The target was a putative zinc ribbon domain-containing protein from Bacteroidota.

Target sequence: MENKIICQSCGMPLDTEAVKGTEKNGLKSNEYCKYCYEDGTFKNPKMNLEDMENNVKNQMKKLELHEYAIQKAVNILPALKRWKSN

Starting nanobody (VHH), numbered sequentially along the chain: QVQLQESGGGLVQAGGSLRLSCTASGRDSRIKYEGWFRQAPGKDREFVAAIDLSDGSTDNAGSVKGRFTISRDNAKNTVYLQMNSLKPEDTAVYYCAALDFGDGGYYEGKYYWGQGTQVTVSS

Predicted starting complex, target first:
Amino acid sequence: MENKIICQSCGMPLDTEAVKGTEKNGLKSNEYCKYCYEDGTFKNPKMNLEDMENNVKNQMKKLELHEYAIQKAVNILPALKRWKSN
Amino acid sequence: QVQLQESGGGLVQAGGSLRLSCTASGRDSRIKYEGWFRQAPGKDREFVAAIDLSDGSTDNAGSVKGRFTISRDNAKNTVYLQMNSLKPEDTAVYYCAALDFGDGGYYEGKYYWGQGTQVTVSS
């Protein structure tokens, strides 16, 4: 059974405290990573789902990941909390 | 720090098979992907195959699809590349690679590389 939590904005694993974003009270978020979320708000609040899909694609290409891995990561984004019902 | 050691390279006739192994060592490991790249003389390094360590899914370059299979033995911390139906164009130095997400995930991930193992396919 998989018990890993992932960023509900970009899909990145939240495996350590260091990768987590922060809530307004300074506590670590269990829902969003530090690249998406700080001080209780999204760092790119105007970004839409398509923008995030392109962002994830670009970051994974920089890491020389191949198209299957990229498509798998992009495919989960619409179901994440930030993007659901949009 | 992750250290990678390849083995299993060598000389083989076209149509033959080889199995490469890559054993990872190190304590501070948040490795997300492990895989293989190759570089032939005078060519750029190219992706060969990778395995996602979280769910075991695999990805292969089109040029080796159906001929090469990547797999992992988690107990031995070893990734294998089974290479079948080898062709002279598969001749290259094969590098094991591991992508460590660390604290940065896709934003600040770091590759670790082996020193490479030579595969030579004679016609």
């Amino acid at each position: 059974m998989e018990n890993k939590i992932i960023c509900q904005s970009c899909g990145m694993p939240l495996d350590t405290e260091a990768v987590k974003g922060t809530e307004k009270n300074g506590l670590k978020s269990n829902e969003y990573c530090k690249y998406c979320y700080e001080d209780g708000t999204f760092k790119n609040p105007k970004m839409n789902l398509e923008d995030m899909e392109n962002n994830v694609k670009n970051q994974m290409k920089k890491l020389e990941l191949h198209e299957y891995a990229i498509q798998k990561a992009v495919n989960i984004l619409p179901a994440l909390k930030r993007w659901k019902s949009n | 720090q992750v250290q990678l050691q390849e083995s299993g390279g060598g000389l083989v006739q076209a149509g033959g098979s080889l199995r490469l192994s890559c054993t990872a060592s190190g304590r501070d490991s948040r490795i997300k992907y492990e895989g293989w790249f190759r570089q032939a003389p005078g060519k750029d390094r190219e992706f060969v195959a990778a395995i996602d360590l979280s769910d075991g899914s695999t990805d292969n370059a089109g040029s080796v699809k159906g001929r090469f299979t990547i797999s992992r033995d988690n107990a031995k911390n070893t990734v294998y590349l089974q290479m079948n139906s080898l062709k002279p164009e598969d001749t290259a130095v094969y590098y094991c690679a591991a992508l460590d997400f660390g604290d940065g995930g896709y934003y600040e991930g770091k590759y670790y590389w082996g020193q490479g193992t030579q595969v030579t396919v004679s016609s």

Every structure and every effect on binding described here was computed by a predictive model, not measured.

## Candidate 1: L99F

The L99F mutation, in the binder's CDR3, was predicted to bind far worse than the starting design, which served as the first baseline. L99 had rested against target L63 and L65, but with phenylalanine the model could not place the binder reliably. Both side chains are hydrophobic, so the larger, flatter ring may have been the wrong shape for this patch.

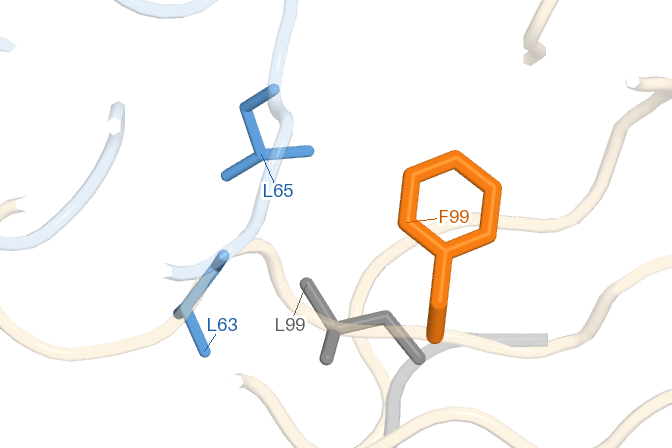
L99F is laid onto the earlier design's pose beside target L63 and L65, with the old side chain gray, the new one orange and target residues blue. Only one of the repeated predictions is pictured each time, with dashes for its possible hydrogen bonds; the description keeps to bonds found in a majority of the models.

## Candidate 2: L99R

Predicted affinity decreased with L99R. No dependable binding arrangement emerged, but a plausible explanation is that the two target leucines offered nothing to compensate for burying arginine's charge. L99 was kept.

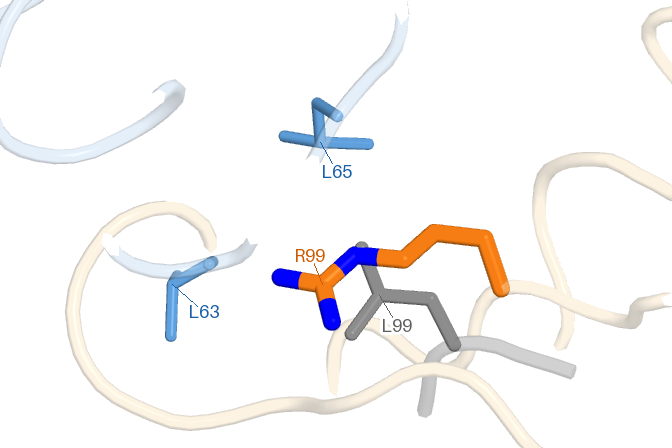
L99R is shown with target L63 and L65.

## Candidate 3: G105V

G105V, further along CDR3, was expected to give a weaker binder. G105 had only grazed target M12 and L63, and the valine variant's placement was uncertain. Glycine fits tight spaces and adopts backbone angles that a branched residue resists, and either property could have mattered here.

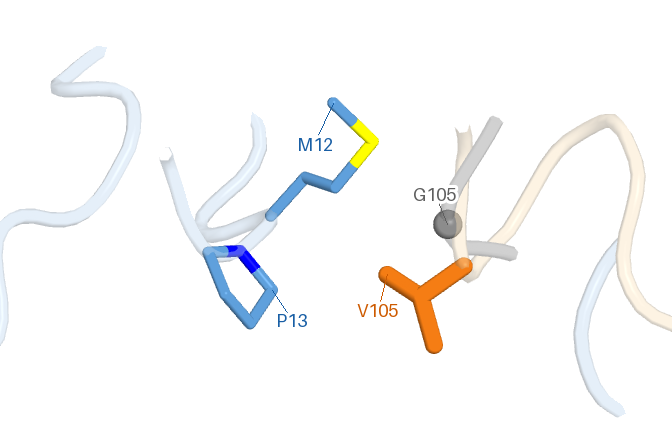
G105V appears alongside target M12 and P13.

## Candidate 4: Y107F/Y111F

The CDR3 pair Y107F/Y111F brought a large predicted loss. In the baseline, Y107 lay against target C10, M12, Y35 and Q59, while Y111 hydrogen-bonded to the backbone of target L63. Phenylalanine keeps tyrosine's ring but lacks its hydroxyl, so at least one hydroxyl probably mattered. With two mutations and no trustworthy pose, this candidate could not show which.

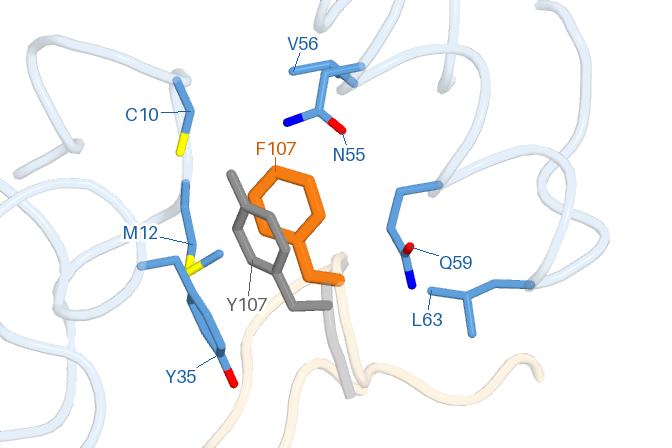
Y107F is shown among target C10, M12, Y35, N55, V56, Q59 and L63.

## Candidate 5: G105A/Y106L

With G105A/Y106L in CDR3, the nanobody was predicted to bind much worse. Y106 had hydrogen-bonded to the target backbone at C10, G11 and M12 and made packing contacts with C10, M12, V56 and M60. A leucine side chain cannot form such hydrogen bonds, which may explain why the model settled on no clear pose. The methyl group added at binder position 105 could also have contributed.

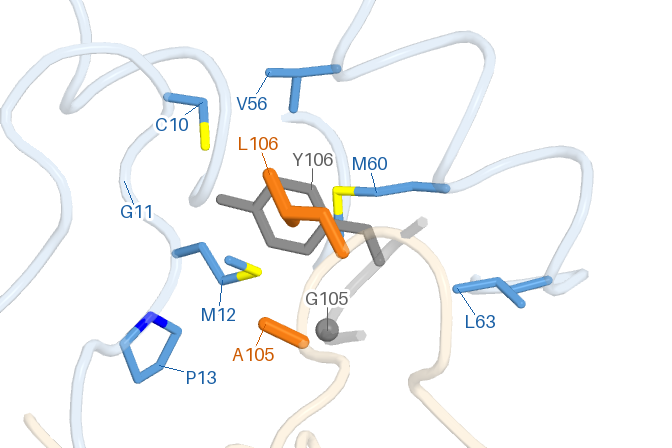
G105A/Y106L is shown with target C10 through P13, V56, M60 and L63.

## Candidate 6: D55E/L99I

Combining CDR2 and CDR3 mutations in D55E/L99I was predicted to be deleterious. Binder D55 had formed a salt bridge with target K72, and L99 had met target L63 and L65. Glutamate preserves the charge but adds length, while isoleucine preserves the size but moves the branch point. Geometry may therefore have mattered, although the complex was too uncertain to interpret and neither mutation was tested alone.

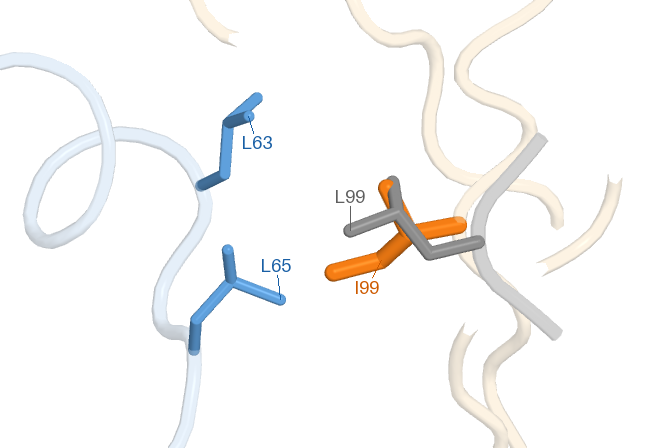
L99I is drawn beside target L63 and L65.

## Candidate 7: Y111F

On its own, Y111F decreased predicted affinity. It removed the hydroxyl that had bonded to the backbone of target L63, and the binder's position became unreliable. The loss was smaller than with Y107F/Y111F, suggesting that Y107F had added a cost in that pair. The starting design remained the baseline.

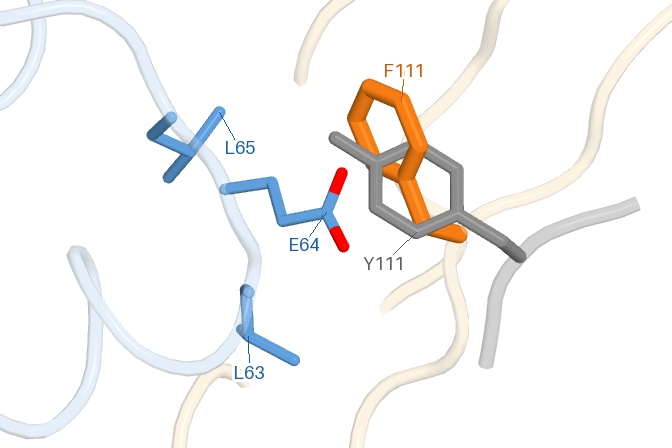
Y111F is shown near target L63, E64 and L65.

## Candidate 8: A50N

A50N, in CDR2, was predicted to be beneficial and was carried forward as the new baseline. A50 had made no consistent contact, and N50 only brushed target L65. Elsewhere, binder D59 gained a hydrogen bond to the backbone of target A69, while binder Y106 lost contact with target V56. Asparagine may have adjusted how the binder sat, but its own contacts did not explain the gain.

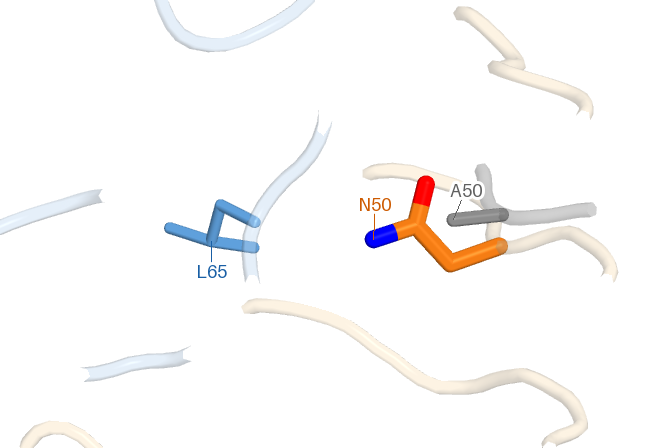
A50N is drawn with target L65.

## Candidate 9: R30S

Adding R30S in CDR1 increased predicted affinity, making A50N/R30S the baseline. R30 had formed a salt bridge with target D15 and leaned on T16, whereas serine scarcely reached D15. Binder K32 now paired with D15 instead, and binder Y106 gained packing against target G11 and V56. Two polar links disappeared, from binder R45 to target E64 and from binder D59 to target H66. Removing the long arginine may have let a neighbor serve the same target charge with a better overall fit.

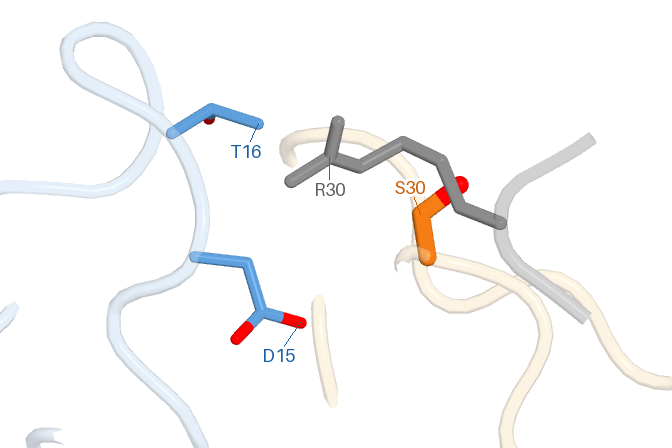
R30S is shown next to target D15 and T16.

## Candidate 10: D103S/G104E

The CDR3 candidate D103S/G104E was expected to be a weaker binder than the baseline and was dropped. S103 retained contact with target A18 and a backbone hydrogen bond to K34, but lost aspartate's hydrogen bond to T16. E104 added a salt bridge to target K34 and a hydrogen bond to Y35. Among other shifts, binder K32 lost its bridge to target D15, and binder Y107 lost a hydrogen bond to target N55. The new polar contacts apparently did not repay these losses, or perhaps the loss of glycine's flexibility; the two mutations' effects could not be separated.

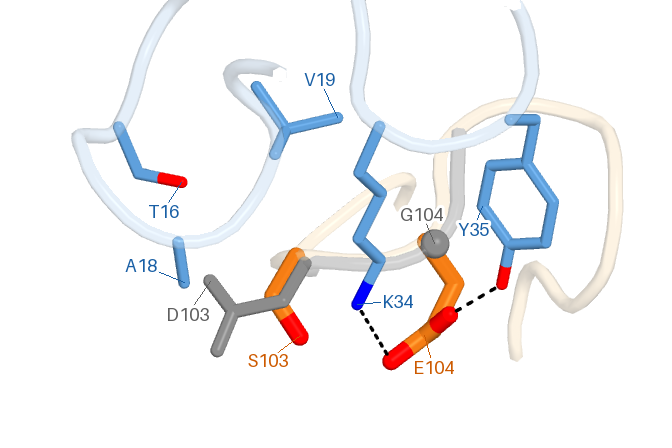
D103S/G104E appears with target T16, A18, V19, K34 and Y35.

## Candidate 11: G109N

G109N in CDR3 was predicted to be roughly neutral, so glycine stayed. Asparagine settled against target L63, which G109 had hardly touched, and binder R45 regained its salt bridge with target E64. Additional contacts need not improve a prediction, perhaps because immobilizing a polar side chain and stripping away its water also carry costs.

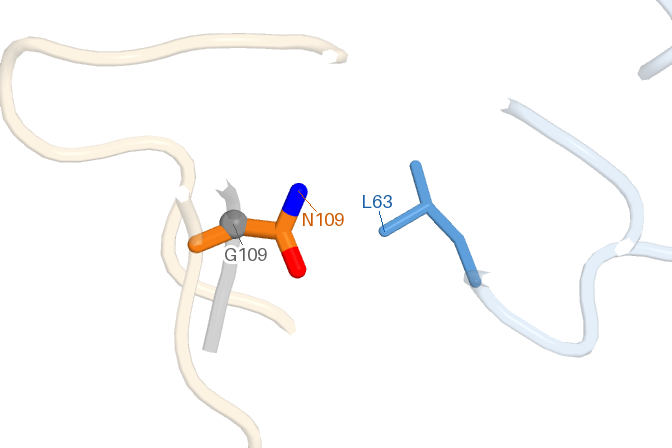
G109N is drawn beside target L63.

## Candidate 12: F101G

Predicted affinity fell sharply with F101G in CDR3. The phenylalanine ring had rested on target P13, whereas glycine made no lasting contact. Aromatic rings pair well with proline's nonpolar surface, so the mutation probably removed useful packing and may also have loosened the loop. Binder R45 again bridged to target E64, without rescuing the candidate.

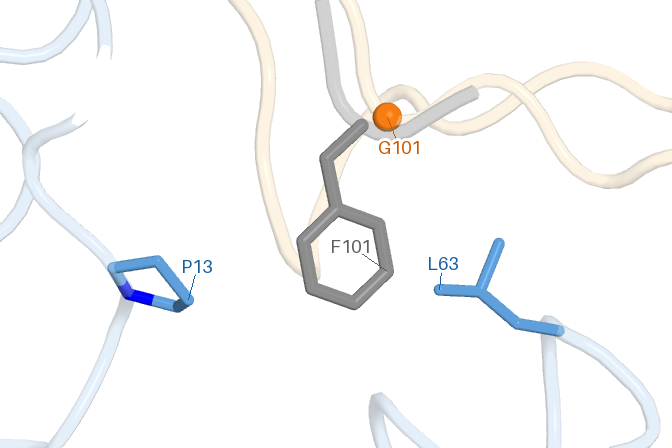
F101G is shown with target P13 and L63.

## Candidate 13: Y111I

The Y111I candidate was predicted to bind worse. Isoleucine lay against target L63 and E64, but the hydrogen bond to the L63 backbone was gone. Elsewhere, binder D59 regained its bond to target H66, and binder S57 lost packing against target Y68. Both an aromatic and an aliphatic replacement had now fallen short at position 111, pointing to tyrosine's hydroxyl as the useful feature.

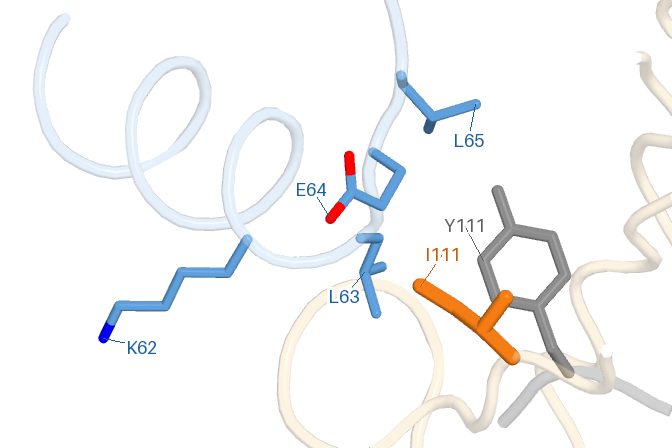
Y111I appears alongside target K62, L63, E64 and L65.

## Candidate 14: K32Y/D100S

K32Y/D100S, spanning CDR1 and CDR3, produced a large predicted gain and joined A50N/R30S in the baseline. K32 had touched target P13 and formed a salt bridge with D15. Y32 packed against both and hydrogen-bonded to target K4 and D15, while binder S30 gained packing and a hydrogen bond with D15.

Tyrosine plausibly suited this loop surface because its ring can cover proline and its hydroxyl can both donate and accept hydrogen bonds. Neither D100 nor S100 contacted the target consistently, but removing that charge could have affected CDR3, so the credit belonged to the pair.

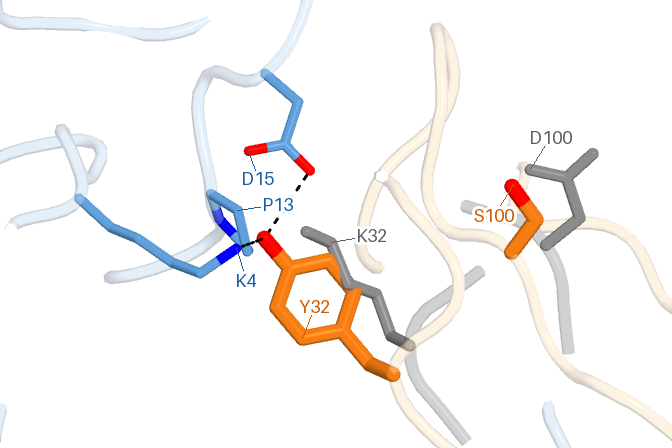
K32Y/D100S is shown with target K4, P13 and D15.

## Candidate 15: Y107R

Against the updated baseline, Y107R in CDR3 was predicted to be strongly deleterious. Arginine kept tyrosine's contacts with target Y35 and Q59 but lost those with C10 and M12, along with the hydrogen bond to N55. Although some polar contacts formed elsewhere, binder Y106 lost packing against target G11 and M60, and binder E108 lost its hydrogen bond to target Y35. A flexible, charged chain seemed a poor substitute for a ring on this partly nonpolar surface.

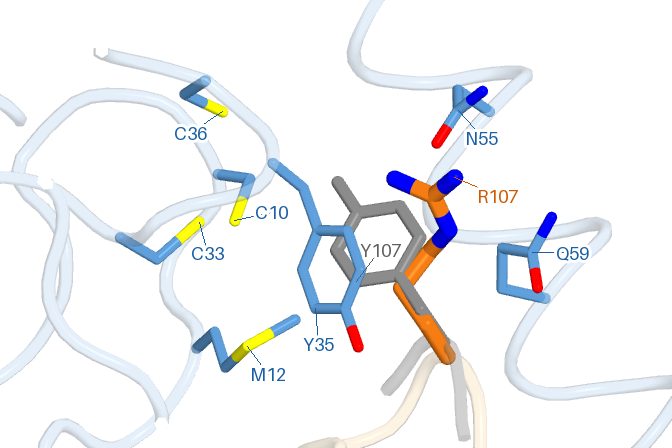
Y107R is drawn among target C10, M12, C33, Y35, C36, N55 and Q59.

## Candidate 16: Y107S

Y107S was expected to make a much weaker binder, leaving the baseline unchanged. Serine retained only a glancing contact with target Q59. Some contacts appeared elsewhere, but binder S30 lost its hold on target D15, and binder D103 its hydrogen bond to target T16. A hydroxyl on a short side chain apparently did not suffice. Together, the replacements at 107 suggested a need for both the ring and the hydroxyl at its tip.

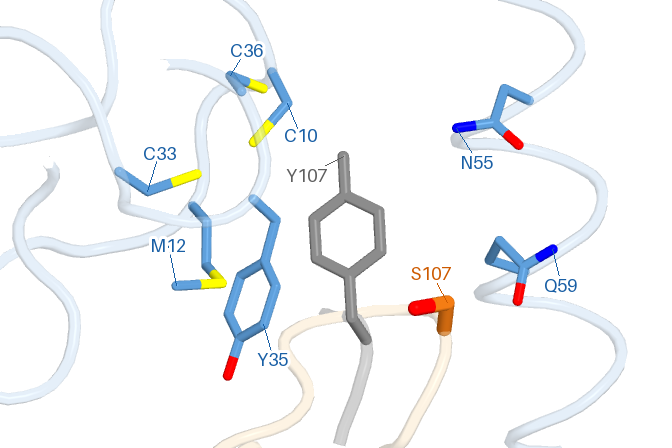
Y107S is shown with target C10, M12, C33, Y35, C36, N55 and Q59.

## The final design and what the predictions favored

The best design was candidate 14, carrying R30S/K32Y/A50N/D100S, and it was predicted to bind far better than the starting nanobody.

Final sequence: QVQLQESGGGLVQAGGSLRLSCTASGRDSSIYYEGWFRQAPGKDREFVANIDLSDGSTDNAGSVKGRFTISRDNAKNTVYLQMNSLKPEDTAVYYCAALSFGDGGYYEGKYYWGQGTQVTVSS

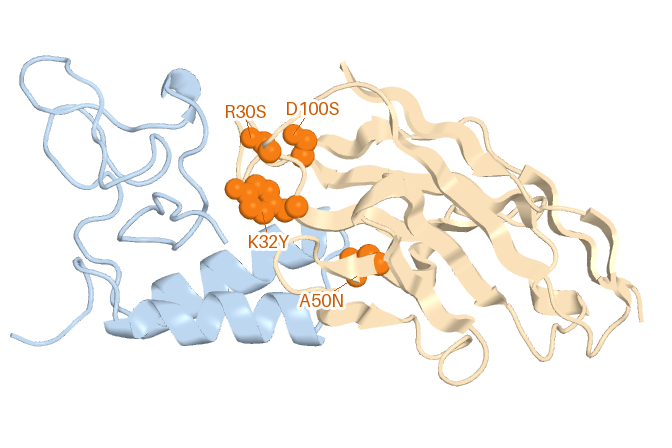
The whole final complex is shown with the target pale blue, the binder pale orange and the side chains that differ from the start as orange spheres.

The predictions favored preserving the binder's CDR3 contacts: leucine at 99 against target L63 and L65, phenylalanine at 101 on P13, tyrosine at 107 spanning C10, M12, Y35 and N55, and tyrosine at 111 bonding to the L63 backbone. Glycine at 105 and tyrosine at 106 also appeared worth keeping, although Y106 was changed only in a pair.

Around this core, the modelled interface paired binder D52 and D55 with target K72, and set the aromatic binder residues Y33, F37 and F47 against target L65, E64 and H66, respectively; none was tested individually. The predicted gains came with asparagine at 50, a small polar residue at 30 near target D15, and tyrosine at 32 together with serine at 100.

The predictions argued against added bulk or charge at binder position 99, branching at 105, and removal of the contacting CDR3 rings or their hydroxyls. They gave little reason to trade established packing and hydrogen bonds for an extra salt bridge.